# A nanobody against a helical DUF2524 protein

The target is a DUF2524 domain-containing protein from Bacillales, possibly a single domain of it, and the binder is a nanobody (VHH).

Target sequence: MEDCLEQCESVLSIAKEQYKEASQQEHYNNSEFVQSQLLLESAYNDLEKLNHYANEEQKEQLQRMKIQLHQMRHDMISLRH

Starting design: QVQLQESGGGLVQAGGSLRLSCAASGGTSRIFDMAWFRQAPGKAREFAAGIILRIDRTDYEDSVKGRFTISRDNAKNTMYLQMNSLKPEDTAVYYCAATRKVLLELRRILEAADYWGKGTQVTVSS

Predicted starting complex, target first:
Amino acid sequence: MEDCLEQCESVLSIAKEQYKEASQQEHYNNSEFVQSQLLLESAYNDLEKLNHYANEEQKEQLQRMKIQLHQMRHDMISLRH
Amino acid sequence: QVQLQESGGGLVQAGGSLRLSCAASGGTSRIFDMAWFRQAPGKAREFAAGIILRIDRTDYEDSVKGRFTISRDNAKNTMYLQMNSLKPEDTAVYYCAATRKVLLELRRILEAADYWGKGTQVTVSS
């Protein structure tokens, strides 16, 4: 549980950086942008798998992280390049 | 704690092949990226090959592309480096490295690695 959430935070951090660089045209790398999108999708799928084994408190933690990953994915898709 | 153990090094004639293994133990679910680095005598440690485990994306140093192939066995928590068409220039100590951080540029594992193995010697005779 904790290891998965820690990895999701790292993926989210990388995606935020790629979003910032792309939106500001600073150090933009299309390959890295796409890789961060793939990482977001993979991280979301891991959270879905954990939901089957989570207690009520853990489900709240998972849901909060899922919302952040969804929002980041939506923001990146909406950023047209 | 995560421990990395390299094996598979040895002496081989030029043109030969070796397969290195990096076995990970001790909480391997925390590992996100892994890489092989090598250090020839009197030289700086340099990137050879790496992988982003979650998305199975690999990268290679130009001098080894087409000759080296990284692979893994998730059930054994082991990463492999298949080295073909070996040259005397490939002689070095090969190190396995791993990080808990996501790094899109795998060469940066040199500075950011959380775990290193002790290394395995590869010697390629002419």

Residues are numbered sequentially along each chain, without an antibody numbering scheme. All structures and binding outcomes are computed, and none has been tested by experiment.

The starting design rests all three CDR loops on the target's helices. In CDR1, S29 and R30 engage target D3, while F32 lies against target Q7, V11 and L39. In CDR2, R54 reaches target D46 and I55 covers target Q35, L38 and L39. In CDR3, R100 pairs with target E6, V102 and L104 flank target I14, and E105 sits near target E32. Each trial is compared with the reference, the best design up to that point.

## Trial 1: R108D

R108, in CDR3, has no steady contact with the target. One would expect the R108D variant to bind more weakly than the reference. It cannot be placed reliably on the target. No lost contact explains this, although added negative charge may be unwelcome near an acidic surface.

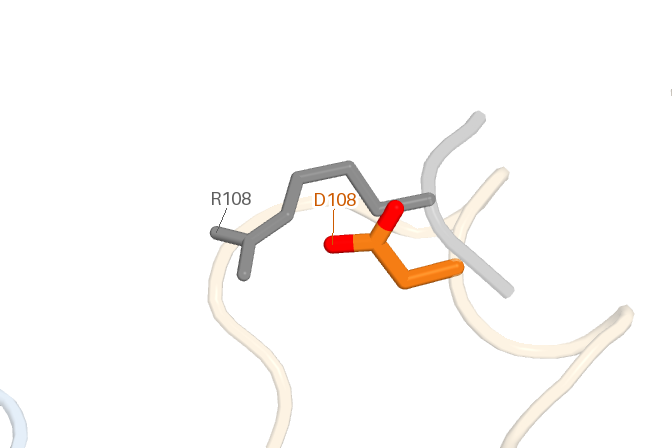
R108D, with no target residue near enough to draw; close-ups show old side chains in gray, new ones in orange and target residues in blue. Here and below, any dashes link polar atoms that lie close in one sampled model; the discussion ignores those that don't recur across predictions.

## Trial 2: L104V

L104, in CDR3, rests against target I14, Q18 and E32. For the L104V variant, the predicted strength of binding shrinks. Its position on the target becomes uncertain. Valine is still hydrophobic, but shorter and branched nearer the backbone, so it may fail to span this patch.

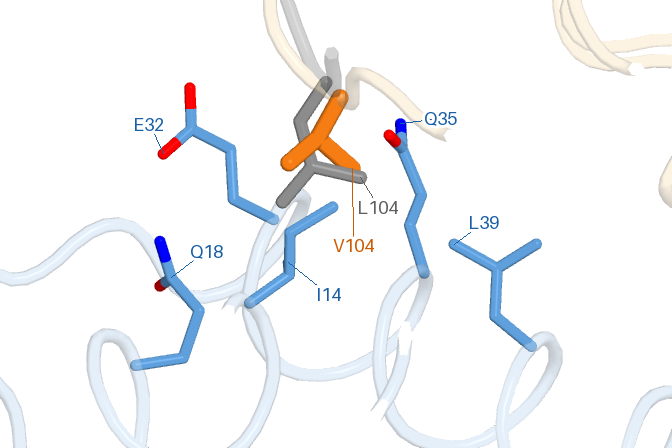
L104V beside target I14, Q18, E32, Q35 and L39.

## Trial 3: R54S

R54, in CDR2, hydrogen-bonds to target Q7 and S42, lies along L39 and forms a salt bridge with D46. Introduced into this binder, R54S is a predicted setback for binding. No dependable binding mode emerges, probably because serine has neither the reach nor the charge to replace those interactions.

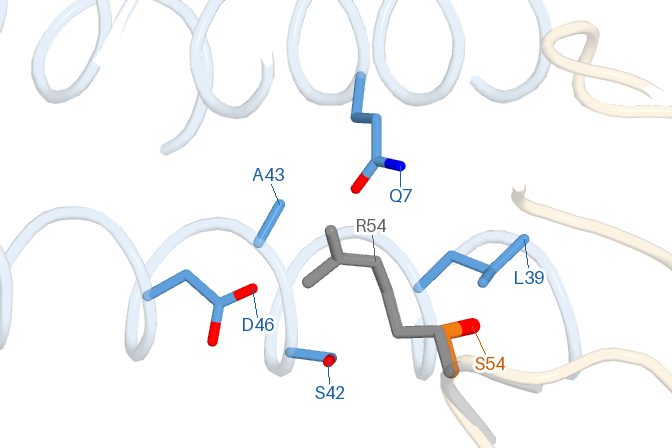
R54S, overlaid on the earlier pose, with target Q7, L39, S42 and D46.

## Trial 4: F32A

F32, in CDR1, presses against target Q7, V11 and L39. For the binder carrying F32A, the modelled association is favored over the reference. Alanine retains only the contact with Q7, but neighboring loops adjust. Binder R54 gains a hydrogen bond to the backbone of target S42, K101 meets target S10, and V102 trades side-chain contact with S10 for L39. Removing the ring may let these loops settle more comfortably. F32A is carried forward.

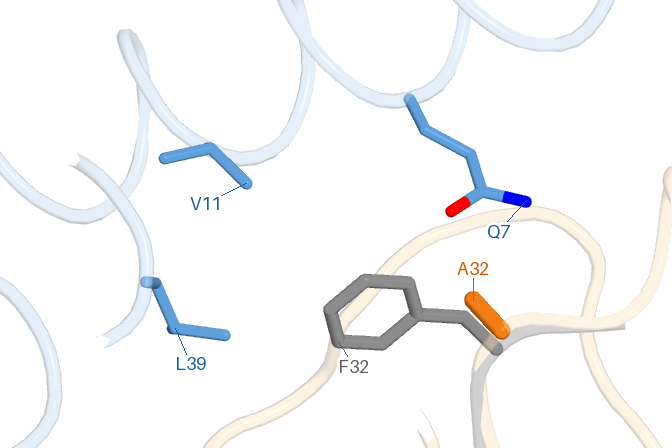
F32A beside target Q7, V11 and L39.

## Trial 5: I55N

I55, in CDR2, covers target Q35, L38 and L39. Per the model, I55N probably lowers affinity sharply. The variant finds no well-defined placement. Asparagine is similar in size but polar, and a pair of target leucines offers its amide little in return for shedding water.

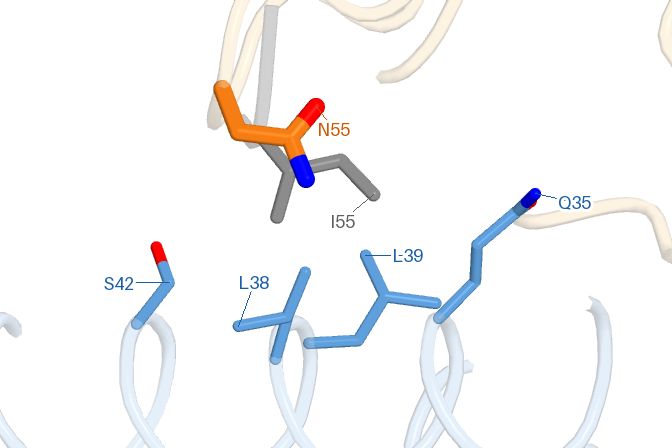
I55N, overlaid on the earlier pose, with target Q35, L38, L39 and S42.

## Trial 6: R30K, I52P, R54N

R30 forms a salt bridge with target D3, I52 grazes target Q35 and L39, and R54 links target Q7, S42 and D46. One would expect this variant to bind far more weakly than the reference. Its pose is unresolved. Losing the charge at 54 is a plausible cause, as in trial 3, but proline could also distort CDR2.

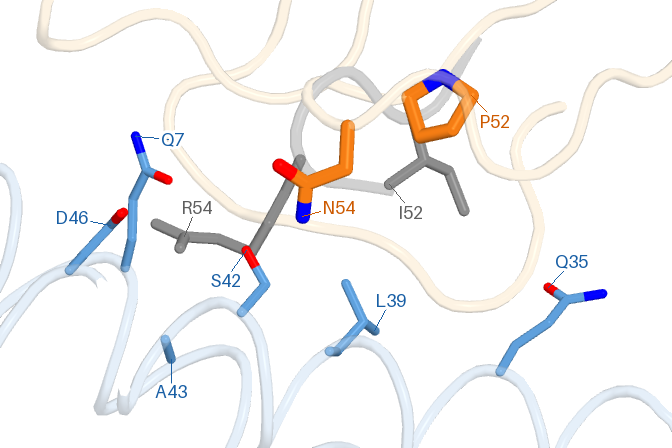
R54N and I52P, overlaid on the earlier pose, with target Q7, Q35, L39, S42 and D46.

## Trial 7: I31W, V102L, L104E

I31 only brushes target Q7. V102 contacts target I14 and L39 and hydrogen-bonds through its backbone to S10, while L104 lies on target I14, Q18 and E32. For this variant, the predicted strength of binding shrinks greatly. No reliable complex results. Glutamate at 104 could be repelled by target E32, though the enlarged side chains may contribute.

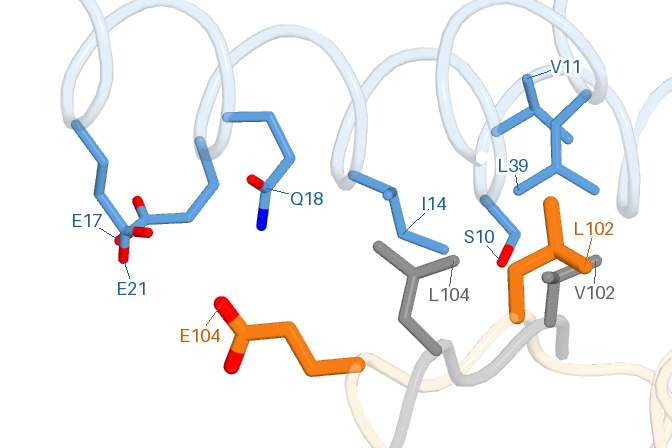
V102L and L104E, overlaid on the earlier pose, with target S10, I14, E17, Q18 and L39.

## Trial 8: I31Y, V102Q, L104K

The same positions change: I31 near target Q7, and V102 and L104 around target I14. Introduced together, these substitutions are a large predicted setback for binding. The binder's placement is again doubtful. Both CDR3 side chains become polar, which may leave I14 without a suitable nonpolar cover.

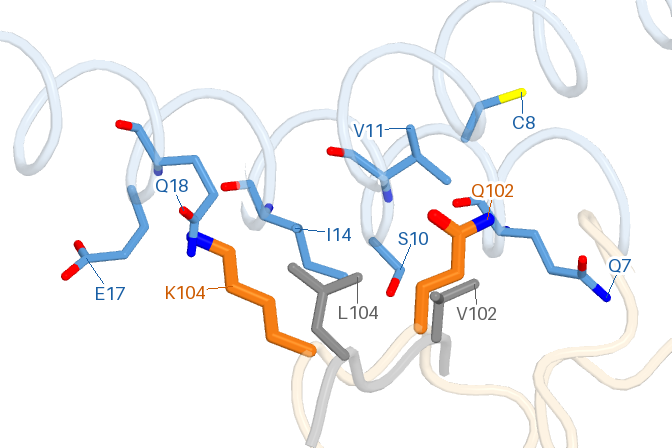
V102Q and L104K, overlaid on the earlier pose, with target S10, V11, I14, E17 and Q18.

## Trial 9: I31V, V102W, L104I

Here I31, near target Q7, and V102 and L104, around target I14, all stay hydrophobic. The modelled association is strongly disfavored relative to the reference. No pose can be trusted. Shape seems to matter as well as polarity: tryptophan may crowd position 102, and isoleucine shares the early branching of the valine tried at 104.

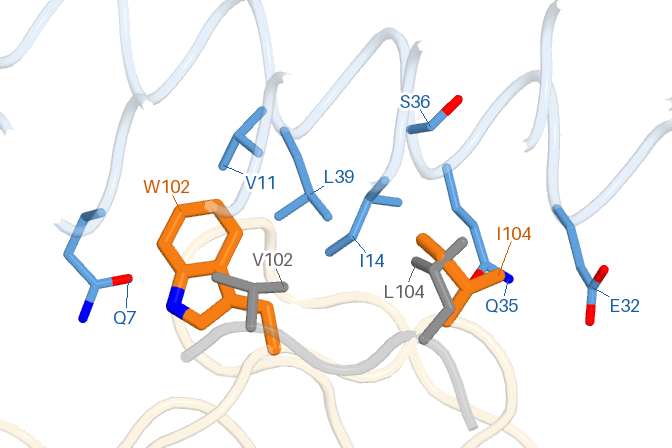
V102W and L104I beside target Q7, V11, I14, E32 and L39.

## Trial 10: I31L, A32L, R57P

I31 skims target Q7, A32 rests on it, and R57 in CDR2 leans against target Q35. Per the model, this combination probably lowers affinity sharply. The contacts cannot be read with confidence. Leucine may restore unwanted bulk at 32, or proline may strain CDR2; the effects cannot be separated.

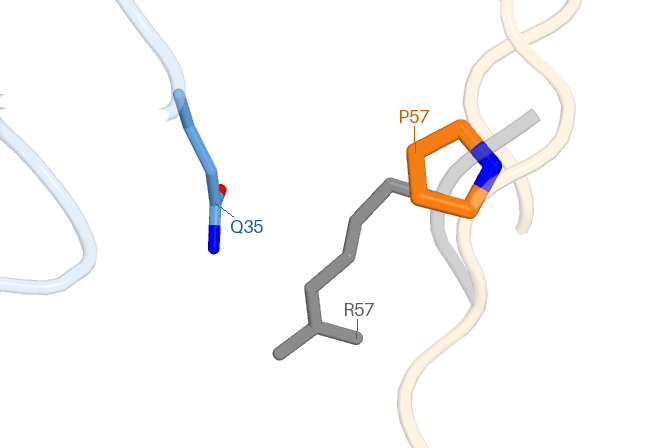
R57P, overlaid on the earlier pose, with target Q35.

## Trial 11: R57S, V102P, L103T

R57 leans on target Q35, V102 engages target S10, I14 and L39, and L103 just reaches target I14. One would expect this variant to bind more tightly than the reference. S57 now hydrogen-bonds to Q35, P102 sits against S10 and V11, and T103 remains peripheral. The backbone hydrogen bond at 102 disappears, as do binder S29's hydrogen bonds and K101's contact with target S10. A stiffer CDR3 and the new bond at 57 may outweigh those losses. All three substitutions are carried forward.

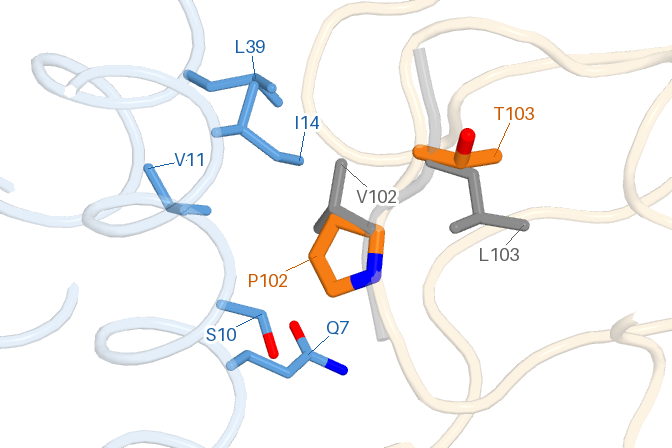
V102P and L103T beside target Q7, S10, V11, I14 and L39.

## Trial 12: E105K, I109L, A112S

E105 lies close to the like-charged target E32, while I109 and A112, also in CDR3, make no lasting target contact. For this variant, the predicted strength of binding grows. K105 forms a salt bridge with E32, and binder P102 extends its contact to target Q7. L109 and S112 stay off the interface. Turning repulsion into attraction is the likeliest explanation, although E105K is not tested alone. This variant becomes the reference.

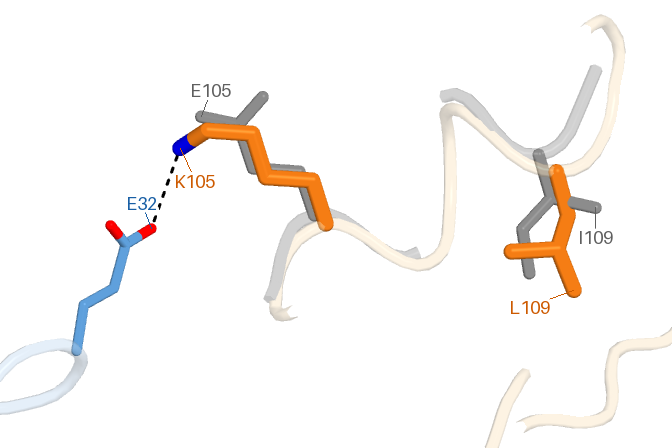
E105K and I109L, with target E32.

## Trial 13: S29N, R30H, S57Y

In the reference, S29 grazes target D3, R30 now pairs with target D46 and bonds through its backbone to Q7, and S57 hydrogen-bonds to target Q35. Introduced together, these substitutions are a predicted setback for binding. N29 holds no steady contact, H30 keeps the backbone bond but turns from D46 to D3, and Y57 merely rests on Q35. The lost salt bridge or the lost bond at 57 could be responsible.

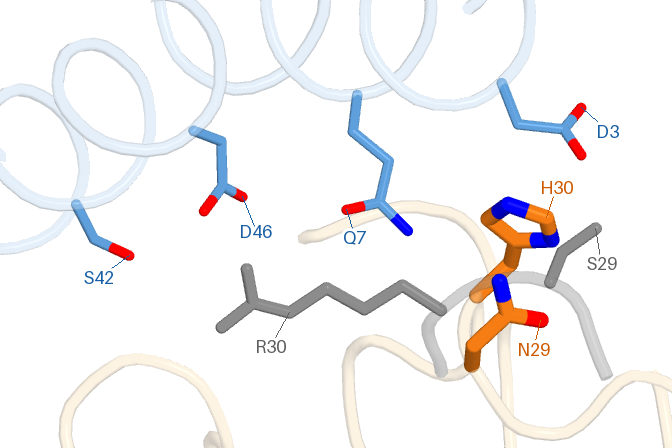
R30H and S29N beside target D3, Q7, S42 and D46.

## Trial 14: S57R, P102V, T103L

These substitutions reverse trial 11, where S57 bonds to target Q35, P102 lies on target Q7, S10 and V11, and T103 skims target I14. The modelled association is disfavored relative to the reference. V102 regains its backbone bond to S10, but R57 only leans on Q35. Binder R30 and R100 lose their backbone bonds to target Q7, and K105 its salt bridge, suggesting that these positions influence how the loops seat.

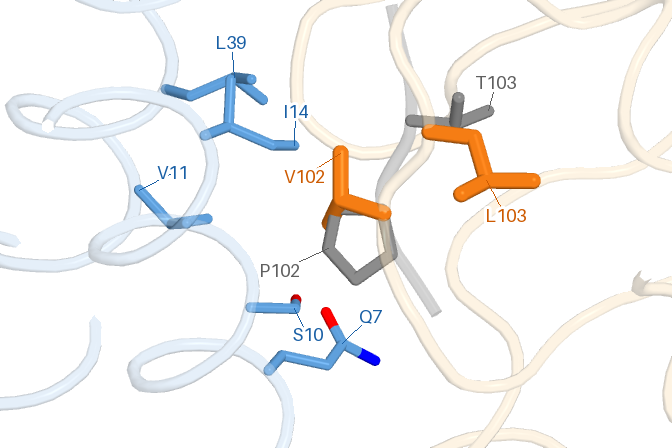
P102V and T103L beside target Q7, S10, V11, I14 and L39.

## Trial 15: R54K, P102V, T103L

R54 ties together target Q7, L39, S42 and D46, P102 rests on target Q7, S10 and V11, and T103 lies near target I14. Per the model, this combination probably lowers affinity. K54 keeps only the D46 salt bridge, V102 shifts toward I14 and L39, and binder L104 loses target Q35. Lysine may copy arginine's hydrogen bonding poorly, but the CDR3 reversions could equally be the cause.

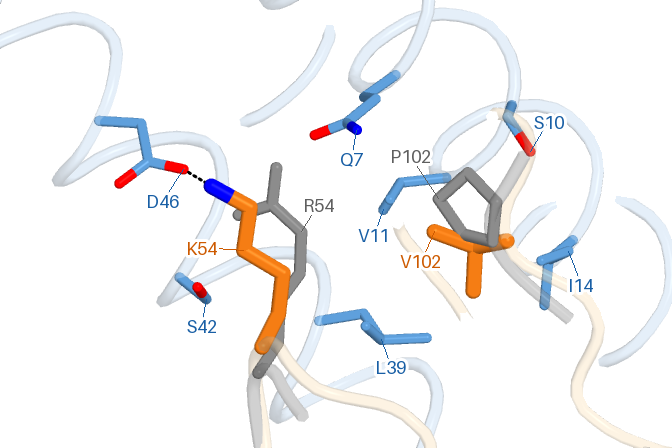
R54K and P102V beside target Q7, S10, V11, L39, S42 and D46.

## Trial 16: S29H, I52T, L104Q

S29 and I52 lightly touch target D3 and L39, respectively, while L104 covers target I14, Q18, E32 and Q35. One would expect this variant to bind far more weakly than the reference. H29 stays marginal and T52 loses contact. Q104 hydrogen-bonds to Q18 and the backbone of E32, yet binder K105 loses its salt bridge. The new bonds apparently do not compensate for that loss and for a more polar cover over I14.

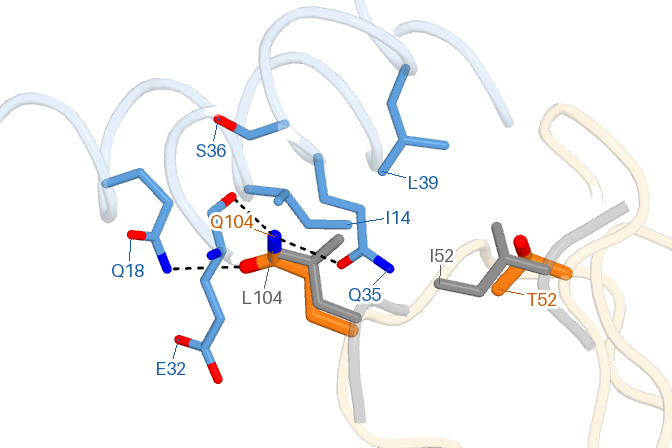
L104Q and I52T beside target I14, Q18, E32, Q35 and L39.

## Trial 17: A32G, T99L, P102V

A32 now only brushes target Q7, T99 in CDR3 has no steady target contact, and P102 lies on target Q7, S10 and V11. For this variant, the predicted strength of binding shrinks. G32 and L99 leave their contacts unchanged, while V102 again bonds to S10 and moves toward I14 and L39. Suspicion falls on P102V, shared with trials 14 and 15, though glycine could also loosen CDR1.

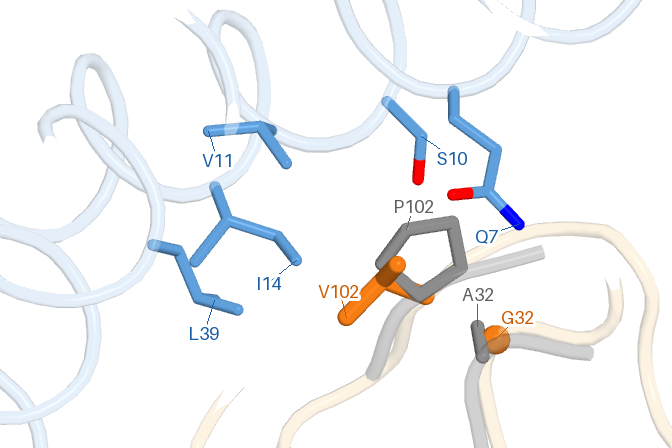
P102V and A32G beside target Q7, S10, V11, I14 and L39.

## Trial 18: S29G, R30I, P102G

S29 skims target D3, R30 engages target Q7 and D46, and P102 rests on target Q7, S10 and V11. Introduced together, these substitutions are predicted to be roughly neutral for binding, and the reference stays. I30 gives up the salt bridge but lies against D3 and Q7, keeping its backbone bond. G102 offers only a backbone bond to S10, and binder R54 loses its bond to target Q7. Neither the charge at 30 nor proline's rigidity appears indispensable, although gains and losses may cancel.

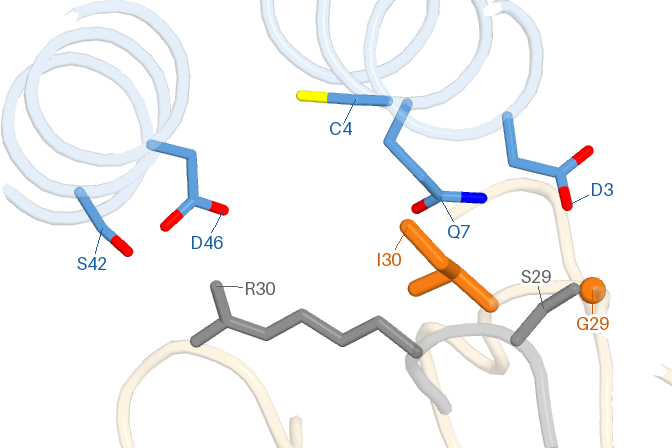
R30I and S29G beside target D3, Q7, S42 and D46.

## Trial 19: R54K, S57R, P102V

R54 spans target Q7, L39, S42 and D46, S57 bonds to target Q35, and P102 sits on target Q7, S10 and V11. The modelled association for this variant is disfavored relative to the reference. K54 preserves most of arginine's partners, V102 makes broad contact, and binder S29 recovers its hydrogen bonds. However, R57 lacks the bond to Q35, and binder R100 loses its backbone bond to target Q7. With so much contact retained, the cause is unclear.

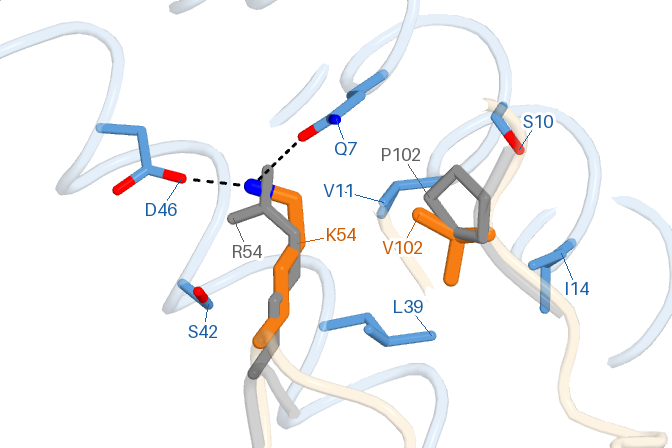
R54K and P102V beside target Q7, S10, V11, I14, L39, S42 and D46.

## The resulting design

The best design is that of trial 12, carrying F32A, R57S, V102P, L103T, E105K, I109L and A112S. It is predicted to bind far better than the starting design, with moderate confidence in the modelled interface.

Final sequence: QVQLQESGGGLVQAGGSLRLSCAASGGTSRIADMAWFRQAPGKAREFAAGIILRIDSTDYEDSVKGRFTISRDNAKNTMYLQMNSLKPEDTAVYYCAATRKPTLKLRRLLESADYWGKGTQVTVSS

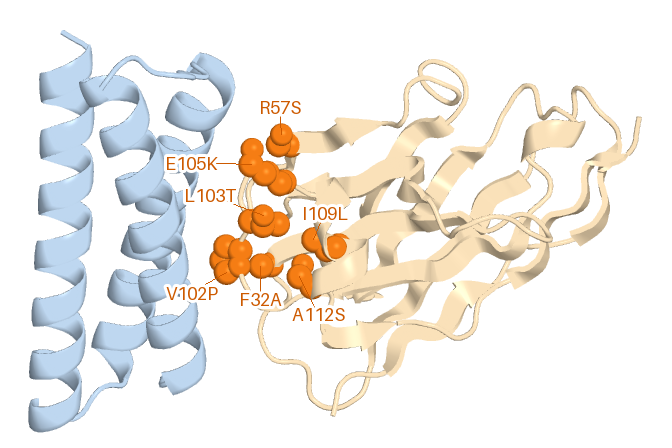
The final complex, with the target in pale blue, the binder in pale orange and side chains that differ from the start as orange spheres.

## What this target wants from a binder

The predictions favor positive side chains facing the target's acidic residues: binder R54 at D46, R100 at D3 and E6, and K105 at E32. R54 also supplies hydrogen bonds to target Q7 and S42, whereas the charge on binder R30 seems more negotiable.

They favor well-fitted aliphatic side chains over the nonpolar patches, with binder I55 on target L38 and L39 and binder L104 on target I14. Compact residues suit the remaining contacts: alanine at binder position 32, serine at 57 to bond with target Q35, and proline at 102 against target S10 and V11. The support for S57, P102 and K105 comes only from combined substitutions.

The predictions argue against bulk at binder position 32, short neutral residues at 54, polar replacements at 55 or 104, and shortening L104. Negative charge also appears unwelcome in CDR3, both opposite target E32 and at position 108, which makes no steady contact with the target.